# Mutating a minibinder against a GNAT family acetyltransferase

The target is an acetyltransferase (GNAT) family protein from Ruminococcus flavefaciens.

Target sequence: MKNTAMFKALFSRKDKPIEFEVVIEQEDYYLSIKAINNGKRLAFITCVIEDDNRIMIGDIRHAQSKYFNHSIGSAMMKKLIEYAENNDYRELYGNLSVVDSDHKNRLHHFYNKFGFEIIEYPETKDLYYGEIRRKI

Starting binder: DEEEEEEEKRKYLLQLEEFIRQTEDDDLEEALFKLYAALRHKDLDIVKDFIEKLQNSDPEDVPEIIEEFRKLISQ

Computed backbone of the complex, before any changes:
């Protein structure tokens, strides 16, 4: 009920869409993709740049639950994929943590939408139930 | 042995990753993640020192420890 009620309430409103811009920042091996409105960070993706020309997706966070709509996350992911293509990275990858398993279907749908392969392990390994990969 | 050192480093980095995932403050989480990204490219010694210092410190001291290690690895 918690997540479902909030998700329905968000989509049942006729308010104007949330405005934001997507900014990519790199500092050494850290890469962040941020959705920003008037200097306020609404959401972000944290990434690691690896030595083998891969980017590891670390975490996707929203500042408040009202920002959980697919528009903000989708915009950030599209920008990350474009960045990886434009800078000749060979793959995006990440680990699927057991702490996210109660949102598994929605998370998997999101990654599938952006062309990620999802690999689920037969048994949890180091608190991960699987991994994602997307060749560039 | 490089294989044993890489496996030990991986175990320490997993502990840090778990700590980061449990961090509720988004600004602190991002600061920790920046350091984590750099530490993935460093030797075991620095990684181990950071994790052990985090484990032996009060939560209030974490920002200062992050800054200490960011300076250490940015030379």
């Amino acid at each position: 009920m918690k997540n479902t009620a909030m998700f329905k309430a968000l989509f049942s409103r006729k308010d104007k869409p949330i405005e934001f811009e997507v900014v990519i920042e790199q500092e050494d091996y850290y890469l962040s993709i941020k959705a920003i409105n008037n200097g306020k960070r609404l959401a972000f993706i944290t990434c690691v740049i690896e030595d083998d020309n891969r980017i590891m997706i670390g975490d996707i966070r929203h500042a408040q639950s009202k920002y959980f709509n697919h528009s903000i996350g989708s915009a950030m992911m599209k920008k990350l994929i474009e960045y990886a293509e434009n800078n000749d990275y060979r793959e995006l990858y990440g680990n699927l943590s057991v702490v996210d398993s109660d949102h598994k279907n929605r998370l998997h749908h999101f990654y599938n939408k952006f062309g990620f392969e999802i690999i689920e392990y037969p048994e949890t390994k180091d608190l991960y139930y699987g991994e994602i990969r997307r060749k560039i | 042995d490089e294989e044993e050192e890489e496996e030990e480093k991986r175990k320490y980095l997993l502990q840090l990753e778990e700590f980061i995932r449990q961090t509720e403050d988004d600004d602190l989480e991002e600061a920790l993640f920046k350091l984590y990204a750099a530490l993935r490219h460093k030797d075991l010694d620095i990684v181990k020192d950071f994790i052990e210092k985090l484990q032996n410190s009060d939560p209030e001291d974490v920002p200062e420890i992050i800054e200490e290690f960011r300076k250490l690895i940015s030379q």

All structures and effects described here come from computation, and none has been measured.

## Candidate 1: Leu14 to Tyr

Leu14, in the binder's first helix, rests against target loop residues Asp126 and Tyr128. With Tyr here, predicted binding is essentially unchanged. The ring lies against the target's Leu127 and Tyr128 and hydrogen bonds to its Ser97, but two backbone hydrogen bonds to target Arg61 disappear. These changes may cancel, and the starting design remains the baseline.

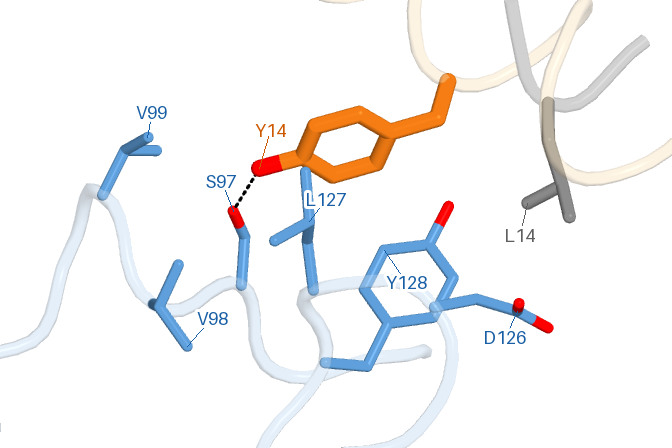
Leu14 to Tyr near target Ser97 and Asp126 to Tyr128, with the old side chain gray, the new one orange and target residues blue. In every panel, a dashed line is a polar contact in that particular model; the text follows the consensus of the predictions, so the two can differ.

## Candidate 2: Ala38 to Leu

Ala38, in the binder's second helix, only grazes target Asp28 and Tyr29. The calculation has no real preference between Ala and Leu. The longer side chain reaches Asp28, but a charged loop residue is probably an unrewarding partner for a hydrocarbon. Ala38 stays.

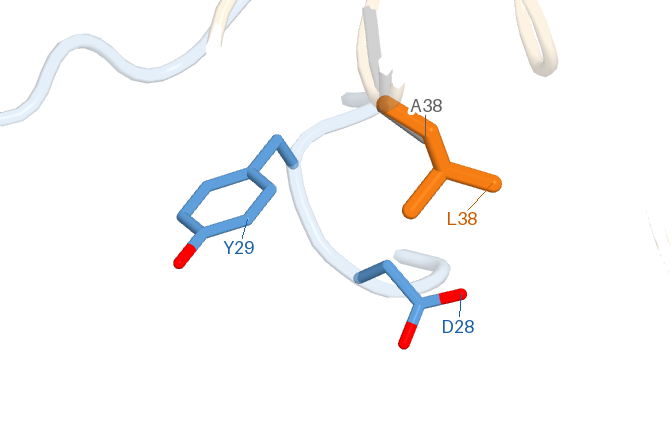
Ala38 to Leu beside target Asp28 and Tyr29.

## Candidate 3: Glu29 to Trp and Tyr36 to Ile

Both positions are in the binder's second helix. Glu29 forms a salt bridge with target Arg61 while sitting near the like-charged Asp59, and Tyr36 covers target Val48 and Met56.

Computed binding drops sharply. Trp29 spreads over the target's Phe44, Thr46, Asp59 and Arg61 and hydrogen bonds to Thr46, whereas Ile36 makes no lasting contact. The first helix also loses interactions with target Asp126 and Tyr128. Uncovering the hydrophobic patch could be costly, as could accommodating Trp, and this pair cannot separate the two. Both are dropped.

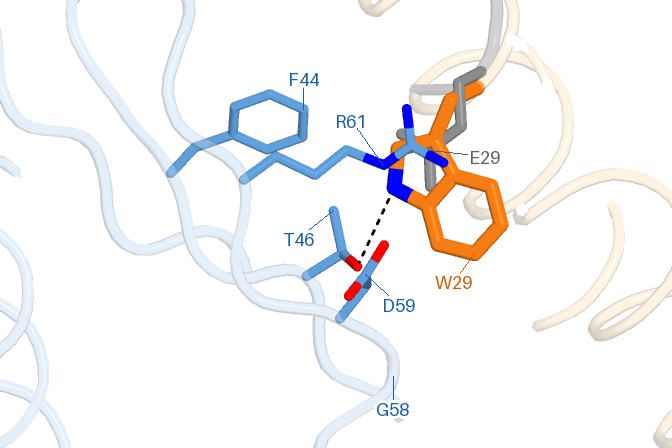
Glu29 to Trp among target Phe44, Thr46, Asp59 and Arg61.

## Candidate 4: Glu30 to Asp

The binder's Glu30, in the second helix, forms salt bridges with target Lys34 and Arg41, and both touches and hydrogen bonds to target Tyr30. Shortening it is computed to be unfavorable. Asp keeps only the Lys34 bridge. The charge is the same, so the likely problem is reach: the extra methylene lets Glu serve three partners. Glu30 is retained.

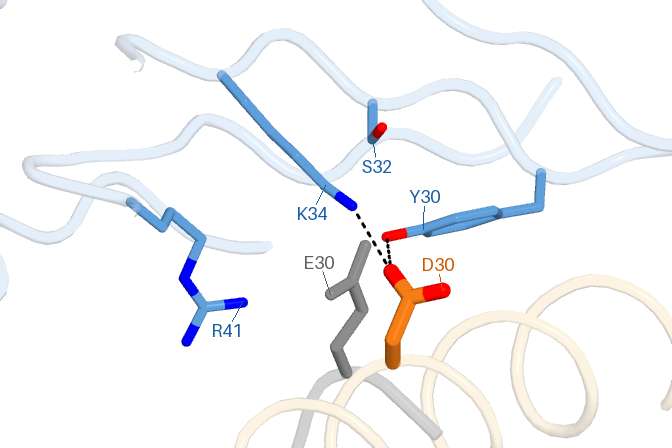
Glu30 to Asp facing target Tyr30, Lys34 and Arg41.

## Candidate 5: Phe33 to Ile and Arg40 to Lys

Further along that helix, Phe33 lies across target Tyr30, Thr46, Cys47, Val48 and Gly58. The binder's Arg40 leans on target Val48 and Met56, pairs with Glu50 and hydrogen bonds to Tyr93.

This candidate is less likely to bind, by the model. Ile33 reaches only Tyr30 and Thr46, and Lys40 keeps only the salt bridge. Each replaces a broad, flat group with something smaller, so either could contribute through reduced coverage of the target's strands. Neither is kept.

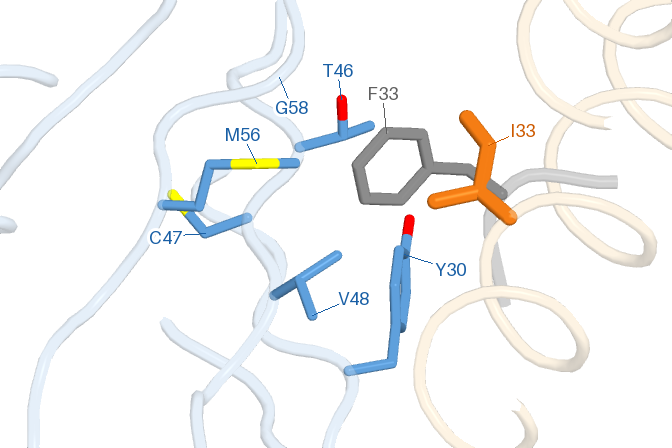
Phe33 to Ile over target Tyr30, Thr46, Cys47, Val48 and Gly58.

## Candidate 6: Leu14 to Phe and Glu29 to Asp

In the baseline, Leu14 touches target Asp126 and Tyr128, and Glu29 sits by target Arg61 and Asp59. Predicted binding is reduced with the two mutations. Both new residues keep the same partners, including the unwelcome like charge at Asp59, while the binder's Arg10 loses its salt bridge to Asp126. That loss may matter, but the contacts do not identify which mutation is responsible. The baseline stands.

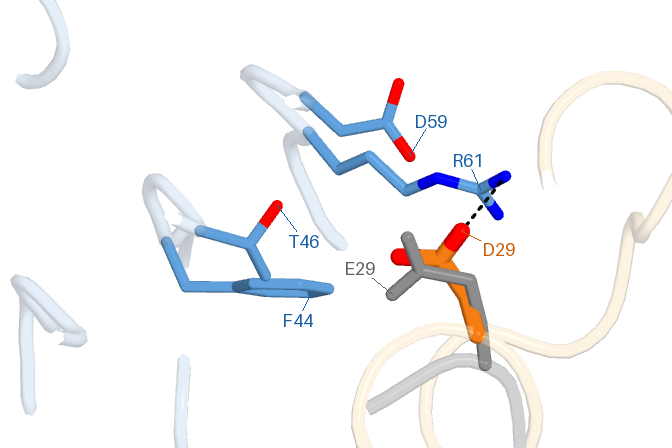
Glu29 to Asp near target Asp59 and Arg61.

## Candidate 7: Glu29 to Leu

Here Glu29 changes alone, giving up both its attraction to target Arg61 and its repulsion from Asp59. Computed binding goes up. Leu settles against the target's Phe44 and Arg61, and a backbone hydrogen bond to Arg61 shifts from binder residue 20 to residue 24.

A moderate hydrophobic side chain probably suits this spot because it packs without bringing a carboxylate close to Asp59. Trp also removed the charge, but it is much bulkier and came with a second mutation. The Leu29 design becomes the baseline.

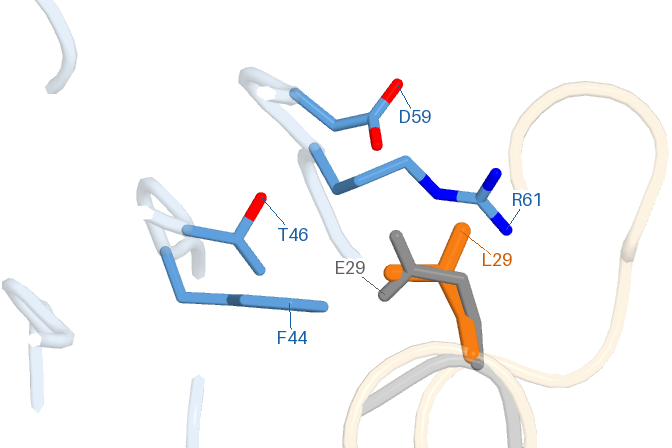
Glu29 to Leu among target Phe44, Thr46, Asp59 and Arg61.

## Candidate 8: His41 to Leu

In the new baseline, His41 in the second helix touches target Tyr29 and hydrogen bonds to Asp51. Leu is disfavored by the calculation. It preserves the Tyr29 contact but cannot make the hydrogen bond, and the binder's Tyr36 and Ala37 each lose a packing partner. A compact polar ring may help seat this part of the helix, and His41 stays.

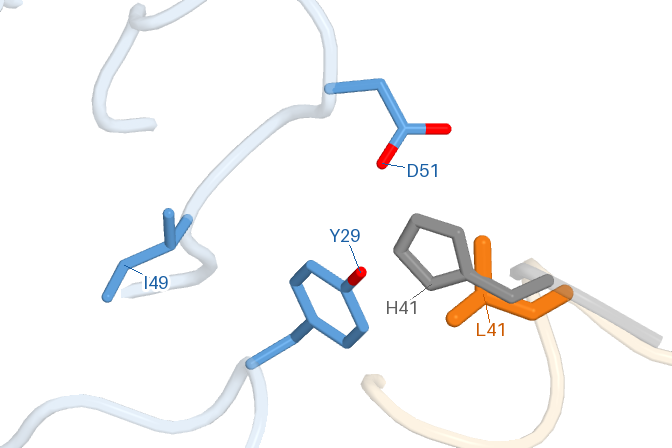
His41 to Leu beside target Tyr29 and Asp51.

## Candidate 9: Arg21 to His and His41 to Tyr

Arg21, in the first helix, now forms salt bridges with target Asp59 and Asp100 and lies against Ser97 and Val99. His41 has its contacts with target Tyr29 and Asp51.

Computed binding goes down. His21 loses both bridges and engages target Tyr128 instead. Tyr41 still touches Tyr29 and hydrogen bonds to the backbone of Asp51, but the binder's Phe33 and Tyr36 lose some packing. The missing positive charge and the larger ring at 41 are both plausible causes. Neither mutation is carried forward.

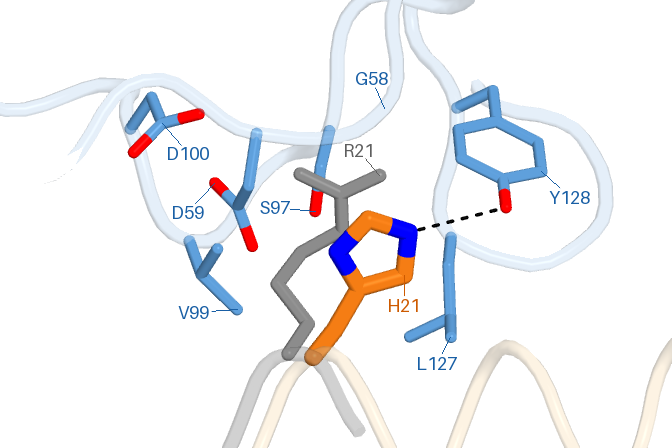
Arg21 to His near target Asp59, Ser97, Asp100 and Tyr128.

## Candidate 10: Ile20 to Tyr

Ile20, in the first helix, just brushes target Asp59. Computed binding holds about level with Tyr. Residue 20 gains a backbone hydrogen bond to target Arg61, while the binder's Glu24 loses one and Arg21 lets go of Asp59. This looks like an exchange of contacts with little net benefit, and Ile20 remains.

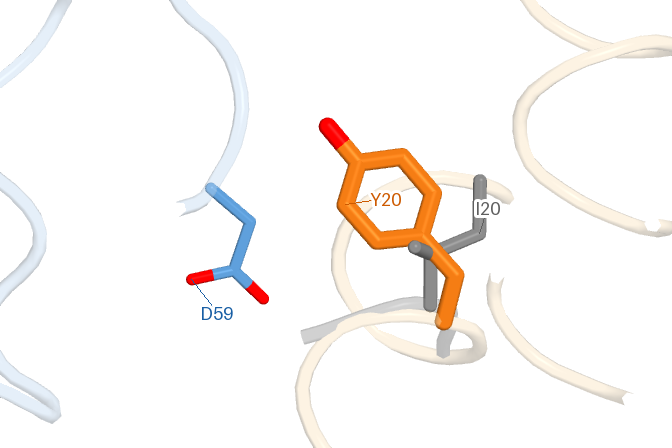
Ile20 to Tyr next to target Asp59.

## Candidate 11: Arg70 to Asn

Arg70 reaches from the binder's fourth helix to form a salt bridge with target Glu27. Replacing it leaves predicted binding about the same. Asn has no persistent target contact, so the bridge seems dispensable, perhaps because the binder's Lys34 now lies against Glu27. The baseline keeps Arg70.

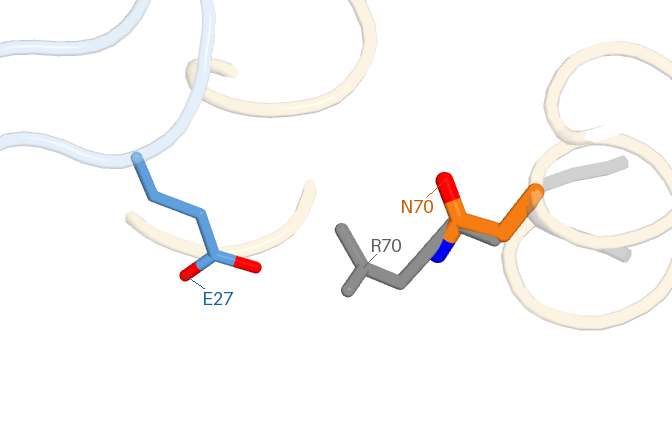
Arg70 to Asn near target Glu27.

## Candidate 12: Leu14 to Tyr, with Leu29 present

Leu14 still touches target Asp126 and Tyr128 in this baseline. The Tyr mutation is again computed to be roughly neutral. The ring keeps those two partners, while the binder's Arg21 trades its Asp59 salt bridge for hydrogen bonds to target Ser97 and Tyr128. The loop appears to tolerate the extra bulk without rewarding it, so Leu14 stays.

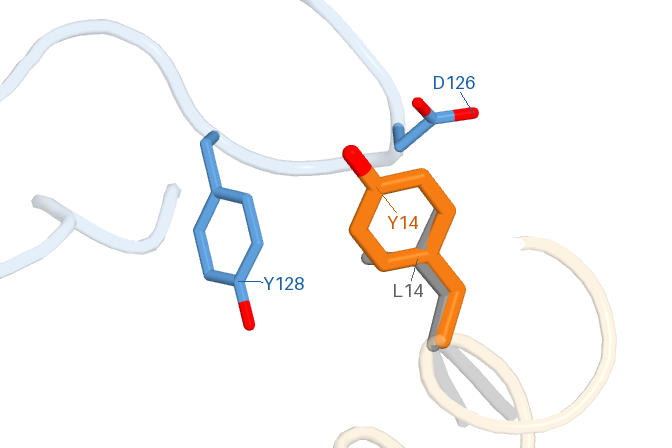
Leu14 to Tyr against target Asp126 and Tyr128.

## Candidate 13: Tyr36 to Phe

The binder's Tyr36 covers target Val48 and Met56, and this mutation removes only its hydroxyl. The calculation disfavors the change. Phe touches the same two residues, so the contacts do not explain the result. Tyr36 is kept.

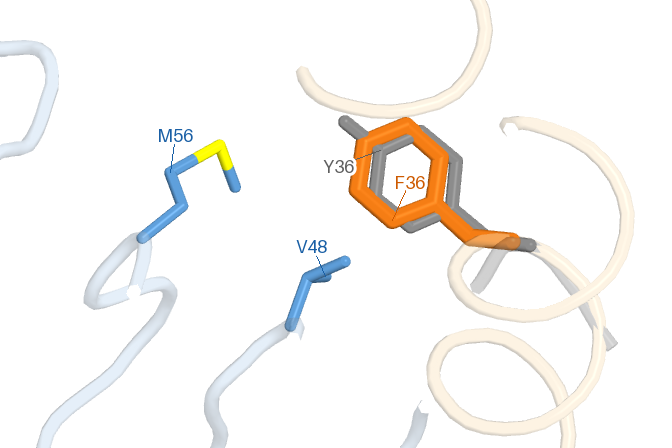
Tyr36 to Phe over target Val48 and Met56.

## Candidate 14: Ile20 to His and His41 to Lys

Ile20 has only its glancing contact with target Asp59, while His41 engages target Tyr29 and Asp51. Together, the mutations reduce predicted binding. Yet His20 gains a hydrogen bond to Asp59, and Lys41 forms a salt bridge with Asp51 while still touching Tyr29.

These contacts offer no clear explanation. New polar pairs may not repay the cost of shedding water, or position 41 may need the shape of His. Both mutations are discarded.

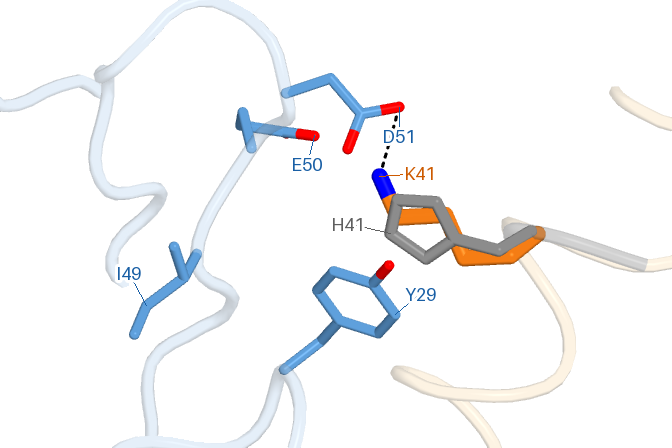
His41 to Lys beside target Tyr29, Glu50 and Asp51.

## Candidate 15: Asp26 to Ser and Arg70 to Tyr

Asp26, early in the second helix, touches target Phe44 and pairs with Arg61, while the binder's Arg70 pairs with target Glu27. By the model, this candidate is about as likely to bind as the baseline. Ser26 keeps the Phe44 contact and Tyr70 hydrogen bonds to Glu27. Both salt bridges are gone, suggesting that neither is essential, though one mutation could be masking the other. The baseline is unchanged.

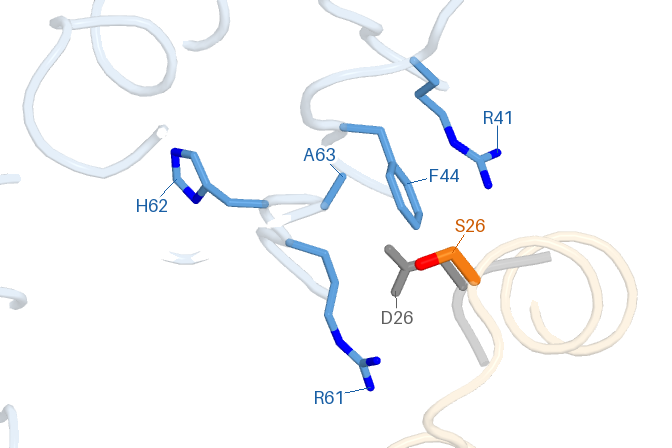
Asp26 to Ser near target Phe44 and Arg61.

## Candidate 16: Arg21 to Lys and Phe33 to Tyr

Arg21 pairs with target Asp59 and Asp100 and touches Ser97 and Val99. Phe33 spans target Tyr30, Thr46 to Val48, and Gly58.

Predicted binding is improved. Lys21 keeps the Asp59 bridge, hydrogen bonds to the backbone of target Gly58, and lies against Ser97 and Leu127. Tyr33 retains Tyr30, Thr46 and Gly58, gives up Cys47 and Val48, and adds a hydrogen bond to Asp59.

The likely advantage is that Asp59 now has two complementary partners, with the positive charge at 21 and the ring at 33 preserved. Neither mutation is tested alone, so the credit belongs to the pair, and both are kept.

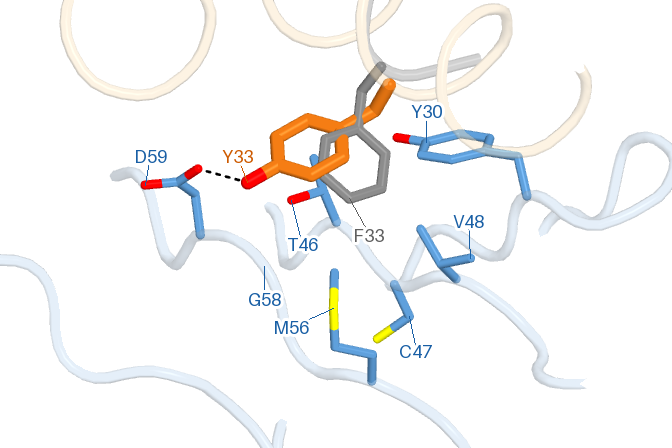
Phe33 to Tyr among target Tyr30, Thr46, Gly58 and Asp59.

## The resulting design

The best design overall carries Arg21 to Lys, Glu29 to Leu and Phe33 to Tyr. Its computed binding is far better than that of the starting design, and its interface is predicted with confidence.

Final binder: DEEEEEEEKRKYLLQLEEFIKQTEDDDLLEALYKLYAALRHKDLDIVKDFIEKLQNSDPEDVPEIIEEFRKLISQ

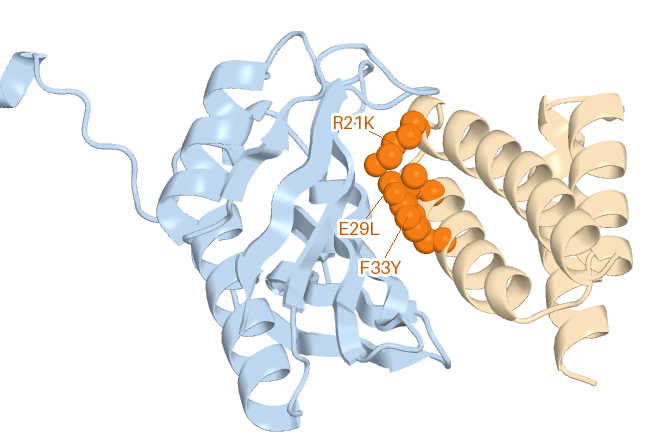
The whole final complex, with the target pale blue, the binder pale orange and side chains that differ from the start as orange spheres.

## What this target wants from a binder

The predictions favor a second helix laid across the target's strands, with binder positions 29, 30, 33, 36 and 41 carrying much of the interface. Around target Asp59, they favor uncharged, medium-sized Leu at 29, together with the combination of Lys at 21 and Tyr at 33.

Position 30 does better with the reach of Glu toward target Tyr30, Lys34 and Arg41. Position 36 prefers Tyr over target Val48, even compared with Phe, and every candidate that replaces His41 is predicted to bind less well. Binder positions 14, 20, 38 and 70 tolerate the single mutations tried without a computed gain.

The calculations argue against placing an acid at 29, shortening Glu30 or replacing Tyr36 or His41. With less certainty, since the mutations come in pairs, they also discourage removing the charge at 21 or shrinking the side chains at 33 and 40.